The starting design is a 64-residue, three-helix minibinder against a Streptomycetaceae protein of peptidase inhibitor family I36.

Target: MRNLKIMLGASVATAGAVATLMTGAGTVNAAAAASLYGCPSGAVCIYAEGKPASSATLTHTFWSYGAHNLSNQKNYHWVINNQTGGASADLCLKYDGGSCTAGRIPAGGWDDPNLTPINSVRLNRP

Starting design: SPREEFLEIARELAQIVLTRKLKKIYKKYLKKLEEAPEKDQEKIVEEFAKEAEKYLEEYEKKQQ

In silico complex, binder last:
Amino acid sequence: MRNLKIMLGASVATAGAVATLMTGAGTVNAAAAASLYGCPSGAVCIYAEGKPASSATLTHTFWSYGAHNLSNQKNYHWVINNQTGGASADLCLKYDGGSCTAGRIPAGGWDDPNLTPINSVRLNRP
Amino acid sequence: SPREEFLEIARELAQIVLTRKLKKIYKKYLKKLEEAPEKDQEKIVEEFAKEAEKYLEEYEKKQQ
């Protein structure tokens, strides 16, 4: 049974930035719940080709459910799904949410996919 | 649930670091979890946590 949180909490307590790791409903759930590498709570974010995820490399922030078209994104990009409510995000081969078969990123999840064949990202309702 | 626990661990890992090696570990176990019968899912989550902790320990050594 290990708890990764216990080990990590001990090692980063002196860092200070992650000391607010909380569990339980209602204690951390405000719209100001933690951003992640500059991706706000509620959004799906894409980062620059071949760069680490960070506020400085953030290139796209999507908020609304439905498809969001991409323009000429090539090779590997970090994608963070920081949506709430269990909302997933799909990588779609065509514009406007067509053929969303190239990968699903669950809420709170992330990936570093090859975006070359991807022409839209669809934010799914929970 | 084992799936909810898995995703919570993945979120905690991402708060520390995102690397391609960590992504490979995460995706390997996500696939295993999705294919496994319910009775095996808790063990898969435990193995994911163990492998991820080992990777992070090695990663953090290089920060010292």
């Amino acid at each position: 049974m290990r708890n990764l949180k216990i080990m990590l909490g001990a090692s980063v307590a002196t860092a200070g930035a992650v000391a607010t790791l909380m569990t339980g409903a209602g204690t951390v759930n405000a719209a100001a719940a933690a951003s992640l590498y500059g991706c706000p709570s509620g959004a799906v974010c894409i980062y620059a080709e071949g760069k680490p995820a960070s506020s400085a490399t953030l290139t796209h922030t999507f908020w609304s459910y439905g498809a969001h078209n991409l323009s000429n994104q090539k090779n590997y990009h970090w994608v963070i799904n920081n949506q709430t409510g269990g909302a997933s995000a799909d990588l779609c081969l065509k514009y406007d949410g067509g053929s969303c078969t190239a990968g699903r990123i669950p809420a709170g999840g992330w990936d570093d996919p090859n975006l070359t064949p991807i022409n839209s990202v669809r934010l799914n309702r929970p | 649930s084992p799936r909810e626990e898995f995703l919570e661990i993945a979120r905690e890992l991402a708060q520390i670091v995102l690397t391609r090696k960590l992504k490979k570990i995460y995706k390997k176990y996500l696939k295993k979890l999705e294919e496994a019968p319910e009775k095996d899912q808790e063990k898969i989550v435990e193995e994911f946590a163990k492998e991820a902790e080992k990777y992070l320990e090695e990663y953090e050594k290089k920060q010292q």

The binder's first two helices and their connecting loop gather around target Trp110, touching it with Ala10, Ala14, Leu18, Lys23 and Tyr26. Binder Arg11 hydrogen-bonds to the target's Ala34 backbone and Asn82, while binder Lys23 and Lys27 form salt bridges with target Asp111. All structures, and all calls on whether binding improves or suffers, come from computation rather than measurement. Each mutant is made from and compared with the baseline, the best design so far.

## Mutant 1: Q15K

Q15K, in helix 1, is predicted to bind more tightly and becomes the baseline. Lysine only grazes target Leu36 and Tyr37, as glutamine did. The benefit may be indirect, since binder Ile9 now rests on target Leu8, and binder Arg20 on target Tyr76.

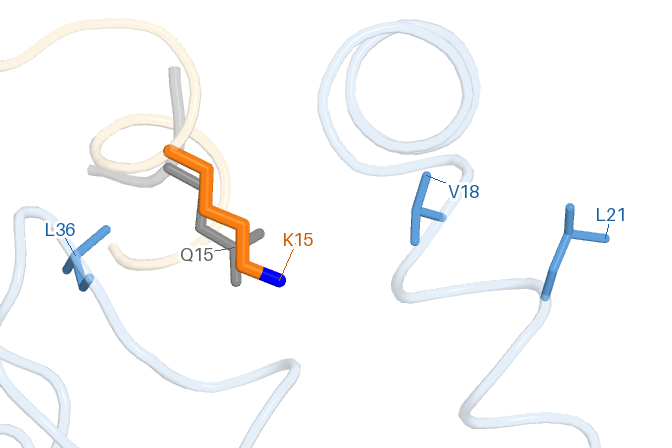
Q15K, with the old side chain gray, the new one orange, and target Val18, Leu21 and Leu36 blue. Throughout, dashed lines are the polar contacts of just the one model drawn; a bond that most other predictions lack is treated as absent in the text.

## Mutant 2: E4A

With E4A, predicted affinity falls. Neither side chain at this helix 1 position holds a target contact, yet the binder shifts and its Ile9 and Arg20 lose their new packing. Local contacts do not explain why.

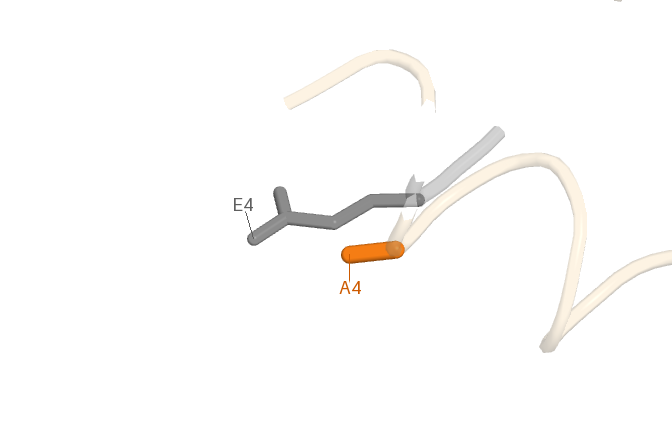
E4A, with no target residue near enough to draw.

## Mutant 3: E12W/T19I/L22T

E12W/T19I/L22T is predicted to bind far more weakly, and the binder cannot be placed reliably. In the baseline, its Glu12 lies against target Leu8, Thr19 brushes target Trp78, and Leu22 covers part of target Trp110. Added bulk at position 12 or lost hydrophobic surface at 22 could be responsible.

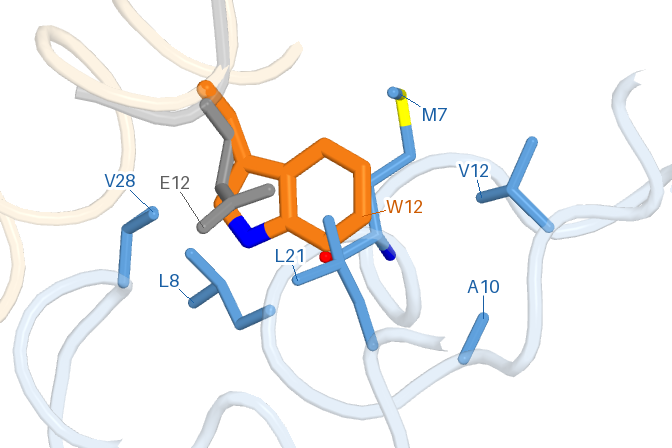
E12W beside target Met7, Leu8 and Val12.

## Mutant 4: I16W/L18Q/K27R

I16W/L18Q/K27R sharply lowers predicted affinity and leaves no dependable complex. The binder's loop residue Leu18 normally nestles among target Tyr37, Trp78 and Trp110, an aromatic patch that polar glutamine probably suits poorly. The other mutations may contribute, as binder Ile16 skims target Tyr37 and binder Lys27 pairs with target Asp111.

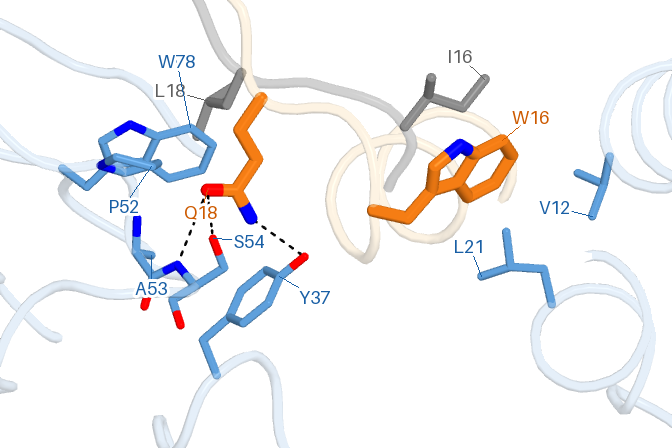
L18Q and I16W near target Tyr37, Ala53 and Trp78.

## Mutant 5: L7V/I9M

For L7V/I9M, predicted binding is much weaker, and the binder's placement is uncertain. Both mutations alter helix 1 contacts: Leu7 with target Pro106, and Ile9 with target Leu8. Valine is shorter than leucine and less favorable in helices, which may matter, though its effect is not isolated.

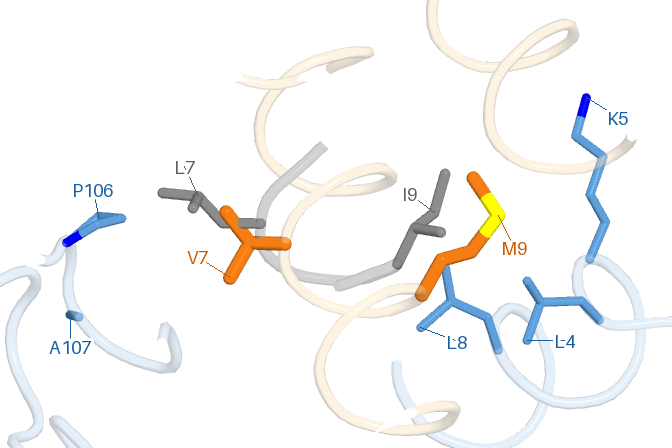
I9M and L7V with target Leu4, Leu8 and Pro106.

## Mutant 6: L22M/Y26M/A49E

L22M/Y26M/A49E brings a steep fall in predicted affinity, with no trustworthy arrangement. In the baseline, binder Leu22 and Tyr26 press on target Trp110, and the tyrosine also hydrogen-bonds to its backbone. Methionine has neither ring nor hydroxyl, a plausible cost. A49E also adds charge to helix 3 near the target's hydrophobic Leu4.

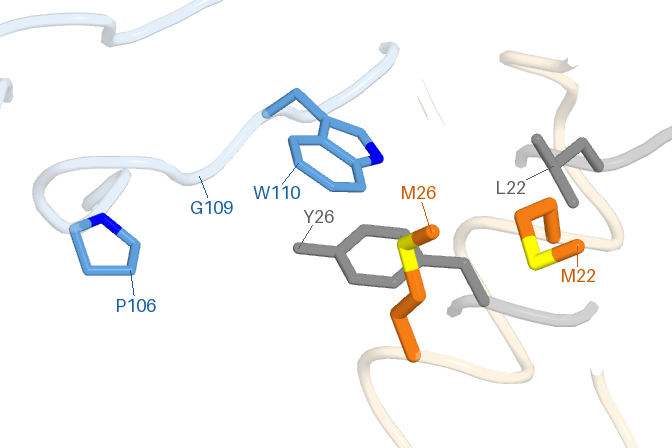
Y26M and L22M near target Pro106, Gly109 and Trp110.

## Mutant 7: E12Q/K23N/E46K

E12Q/K23N/E46K raises predicted affinity, and all three mutations carry forward. In helix 2, Asn23 stays against target Trp78 and trades lysine's salt bridge for hydrogen bonds to target Trp110 and Asp111. Binder Gln12 leaves target Leu8, and position 46 has no stable contact before or after. The new bonds may outweigh the loss of binder Ala10's backbone hydrogen bond and Leu22's packing, both with target Trp110, but K23N is not tested alone.

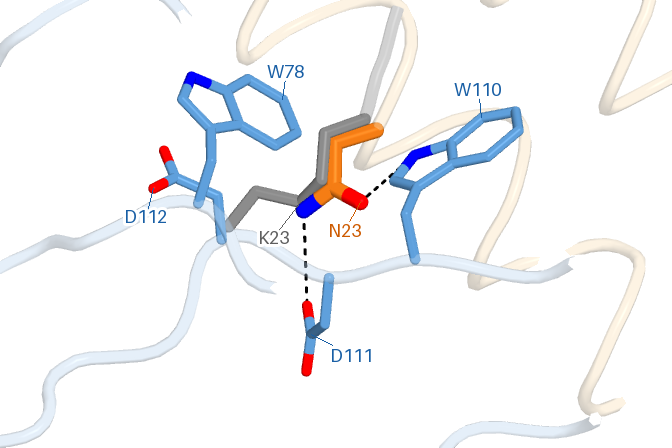
K23N among target Trp78, Trp110, Asp111 and Asp112.

## Mutant 8: A10E/R20L

A10E/R20L is predicted to bind much more weakly and finds no convincing fit. Binder Ala10 sits directly on target Trp110, where a larger, charged glutamate is probably hard to accommodate. R20L also removes a positive charge near target Asp112, although that baseline contact is faint.

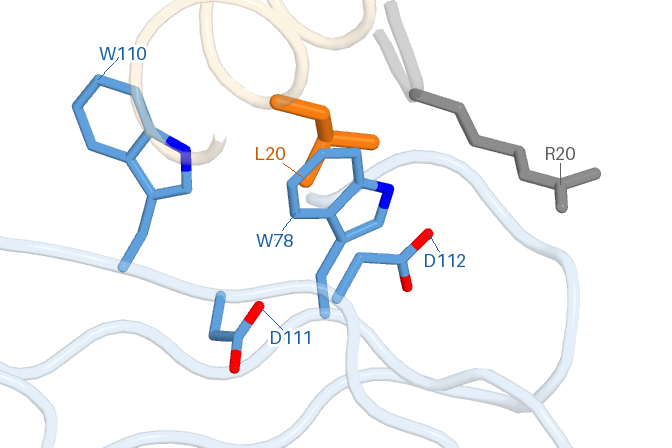
R20L laid onto the baseline pose, near target Trp78 and Asp112.

## Mutant 9: N23E/L30F

With N23E/L30F, predicted affinity drops sharply and the complex is poorly defined. Glutamate cannot donate hydrogen bonds as binder Asn23 can, and target Asp111 may repel it. Farther along helix 2, phenylalanine may crowd the spot where Leu30 meets target Pro106.

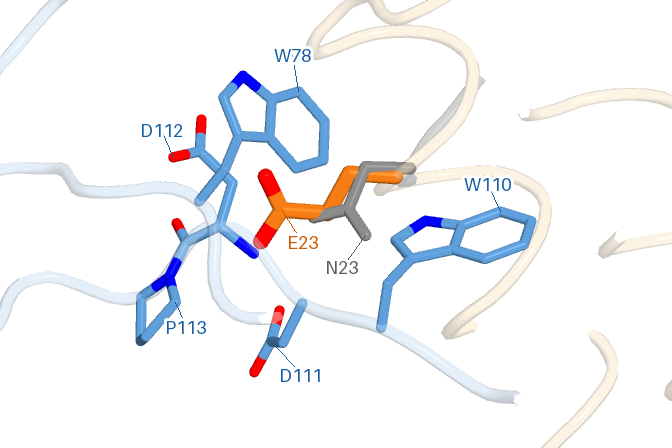
N23E laid onto the baseline pose, near target Trp78, Trp110 and Asp111.

## Mutant 10: L13I

L13I weakens predicted binding. Isoleucine keeps leucine's contact with target Leu4, but binder Leu7 moves from target Pro106 to Gly108, and binder Tyr26 loses its hydrogen bond to target Trp110. Binder Arg11 gains contacts with target Gly108 and Trp110. Branching close to the backbone may change how helix 1 seats.

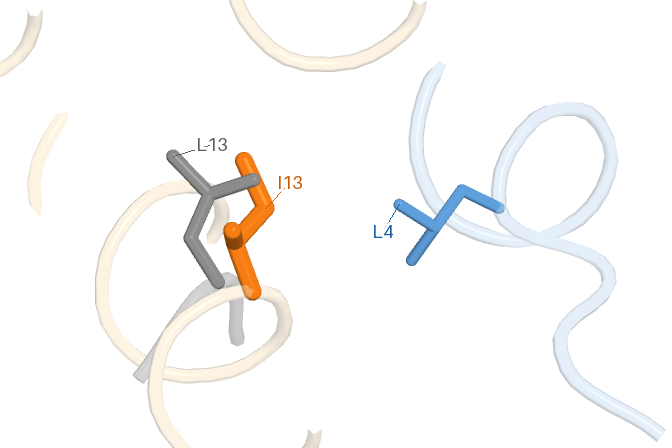
L13I next to target Leu4.

## Mutant 11: A10S/L18Y/E53G

A10S/L18Y/E53G is predicted to bind far more weakly. Binder Tyr18 abandons target Tyr37 and Trp110 for Gly50, Lys51, Pro52 and Asp112, suggesting that it does not fit leucine's niche. The binder shifts, and its Arg11 loses both original hydrogen bonds while forming others. Binder Ser10 adds a hydrogen bond to target Trp110, whereas Gly53 gives up packing on target Leu4 and Leu8 and may loosen helix 3.

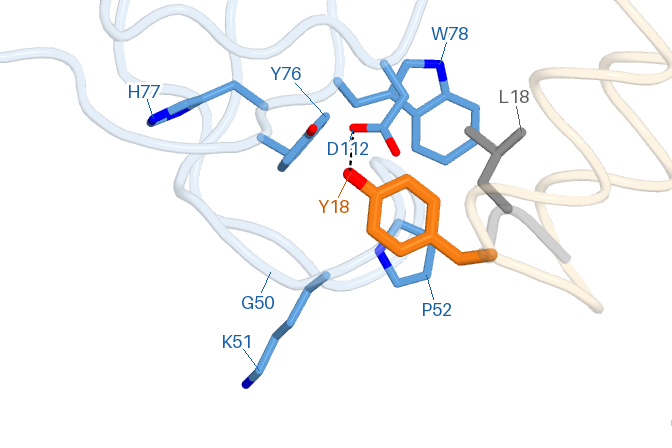
L18Y with target Gly50, Lys51, Pro52, Trp78 and Asp112.

## Mutant 12: L7M/Q12E/E60W

L7M/Q12E/E60W lowers predicted affinity. The binder moves, with its Met7 spreading across target Pro106, Gly108 and Gly109. Binder Glu12 only brushes target Leu21, and Trp60 loses glutamate's contact with target Met1. These contacts do not single out a cause.

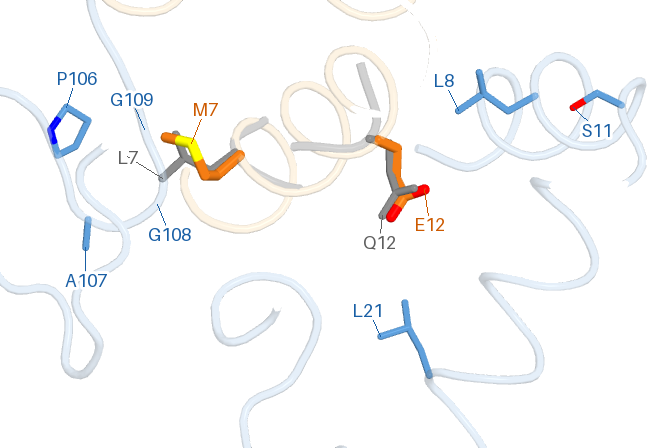
L7M and Q12E near target Leu21, Pro106, Gly108 and Gly109.

## Mutant 13: L7M/Y29H

L7M/Y29H is predicted to bind more tightly, and both mutations join the baseline. Binder Met7 lies on target Pro106 as leucine did, and position 29 has no lasting target contact either way, so the contacts leave the gain unexplained. L7M is also in mutant 12, so its accompanying mutations evidently matter.

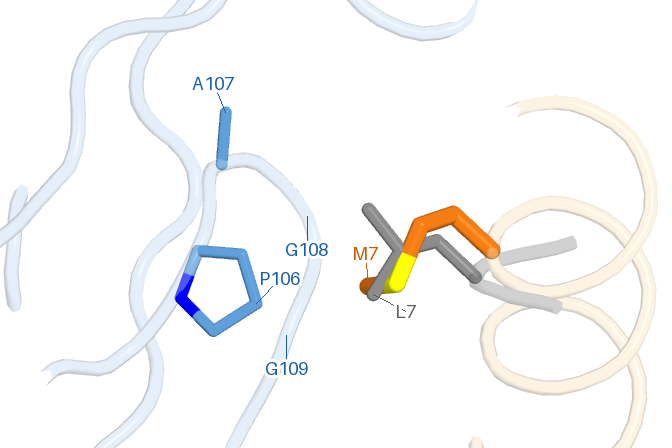
L7M alongside target Pro106, Ala107, Gly108 and Gly109.

## Mutant 14: R3L

Under R3L, predicted affinity falls. Binder Arg3's light touch on target Pro106 disappears, while binder Arg20 gains a salt bridge to target Asp112. That hardly explains the decline, though leucine may be ill suited to an exposed helix end.

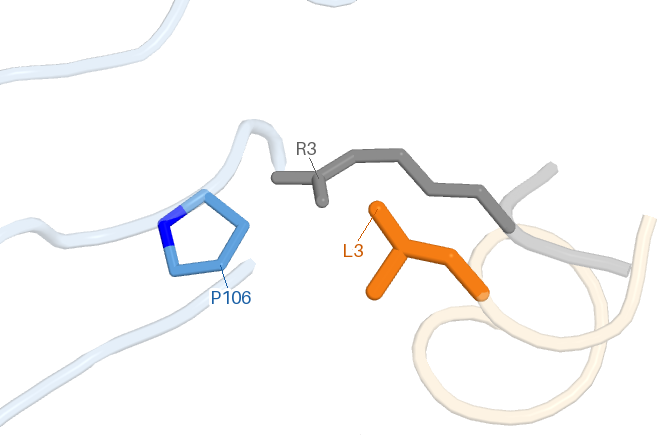
R3L near target Pro106.

## Mutant 15: R11W/E53V

R11W/E53V greatly weakens predicted binding and shifts the binder. Its Trp11 lies against target Leu36, Asn82 and Gly108 but lacks arginine's hydrogen bonds to target Ala34 and Asn82. Packing seems a poor substitute for those bonds, although binder Val53, which grazes target Leu8, may share the blame.

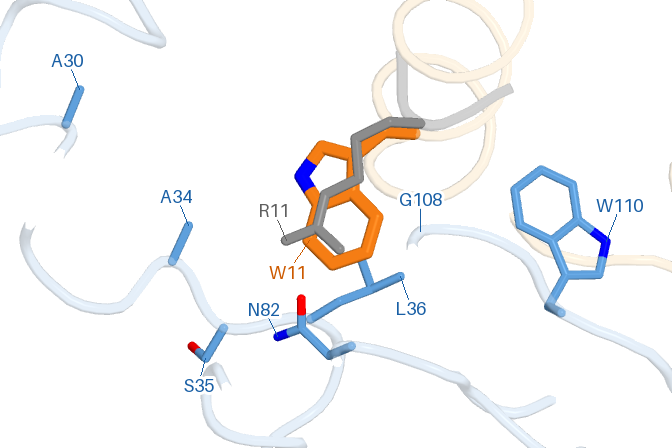
R11W among target Ala34, Leu36, Asn82 and Gly108.

## Mutant 16: E5K/L13K/A14L

With E5K/L13K/A14L, predicted affinity falls steeply. Binder Leu14 keeps alanine's contacts and adds packing on target Tyr37, but the binder shifts and its Arg11 loses target Ala34 and Leu36. The extra bulk may wedge helix 1 out of place. Neither lysine engages the target steadily, though indirect effects are possible.

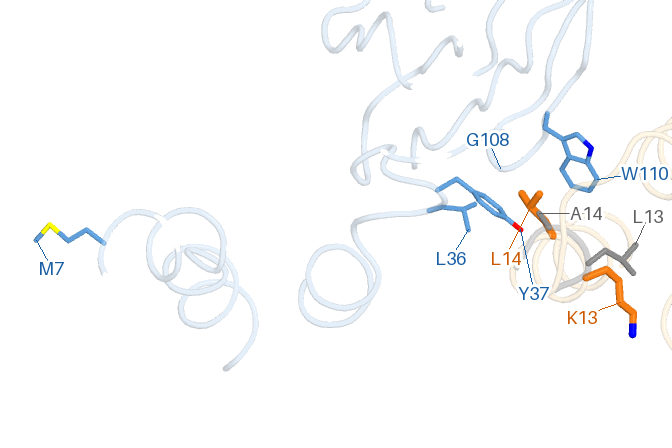
A14L and L13K near target Leu36, Tyr37 and Trp110.

## The final design

The best design is mutant 13, which carries L7M/E12Q/Q15K/K23N/Y29H/E46K. It is predicted to bind far more tightly than the starting design, with a confidently modelled interface.

Final design: SPREEFMEIARQLAKIVLTRKLNKIYKKHLKKLEEAPEKDQEKIVKEFAKEAEKYLEEYEKKQQ

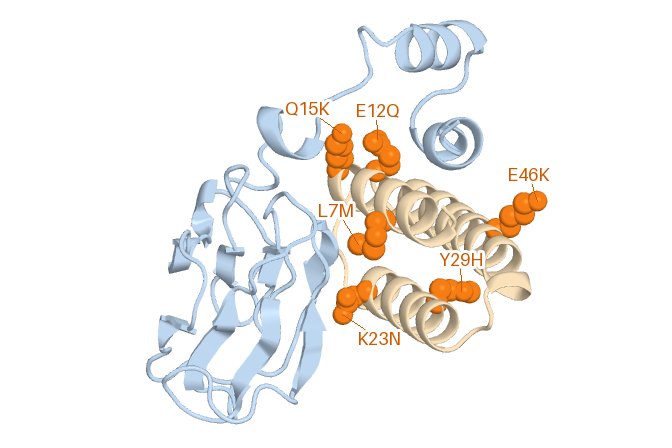
The final complex, with the target pale blue, the binder pale orange and the side chains that differ from the start as orange spheres.

The predictions favor a binder that fits closely around target Trp110. On the binder, that means small alanines at 10 and 14, leucine at 18 against the aromatic patch, and tyrosine at 26 for both packing and a hydrogen bond. Hydrophobic binder Met7 and Leu30 cover target Pro106. The favored polar anchors are binder Arg11 for target Ala34 and Asn82, Asn23 for target Trp110 and Asp111, and Lys27 for the charge on that aspartate.

The predictions argue against bulk or charge at binder positions 10 and 14, polar or larger residues at 18, an acid at 23, and losing the hydrogen bonds at 11 or 26. These are inferences, mostly from combined mutations. Edge positions also need care, since E4A, L13I and R3L each lower predicted affinity alone, and extra contacts are best distrusted when they come with a displaced binder.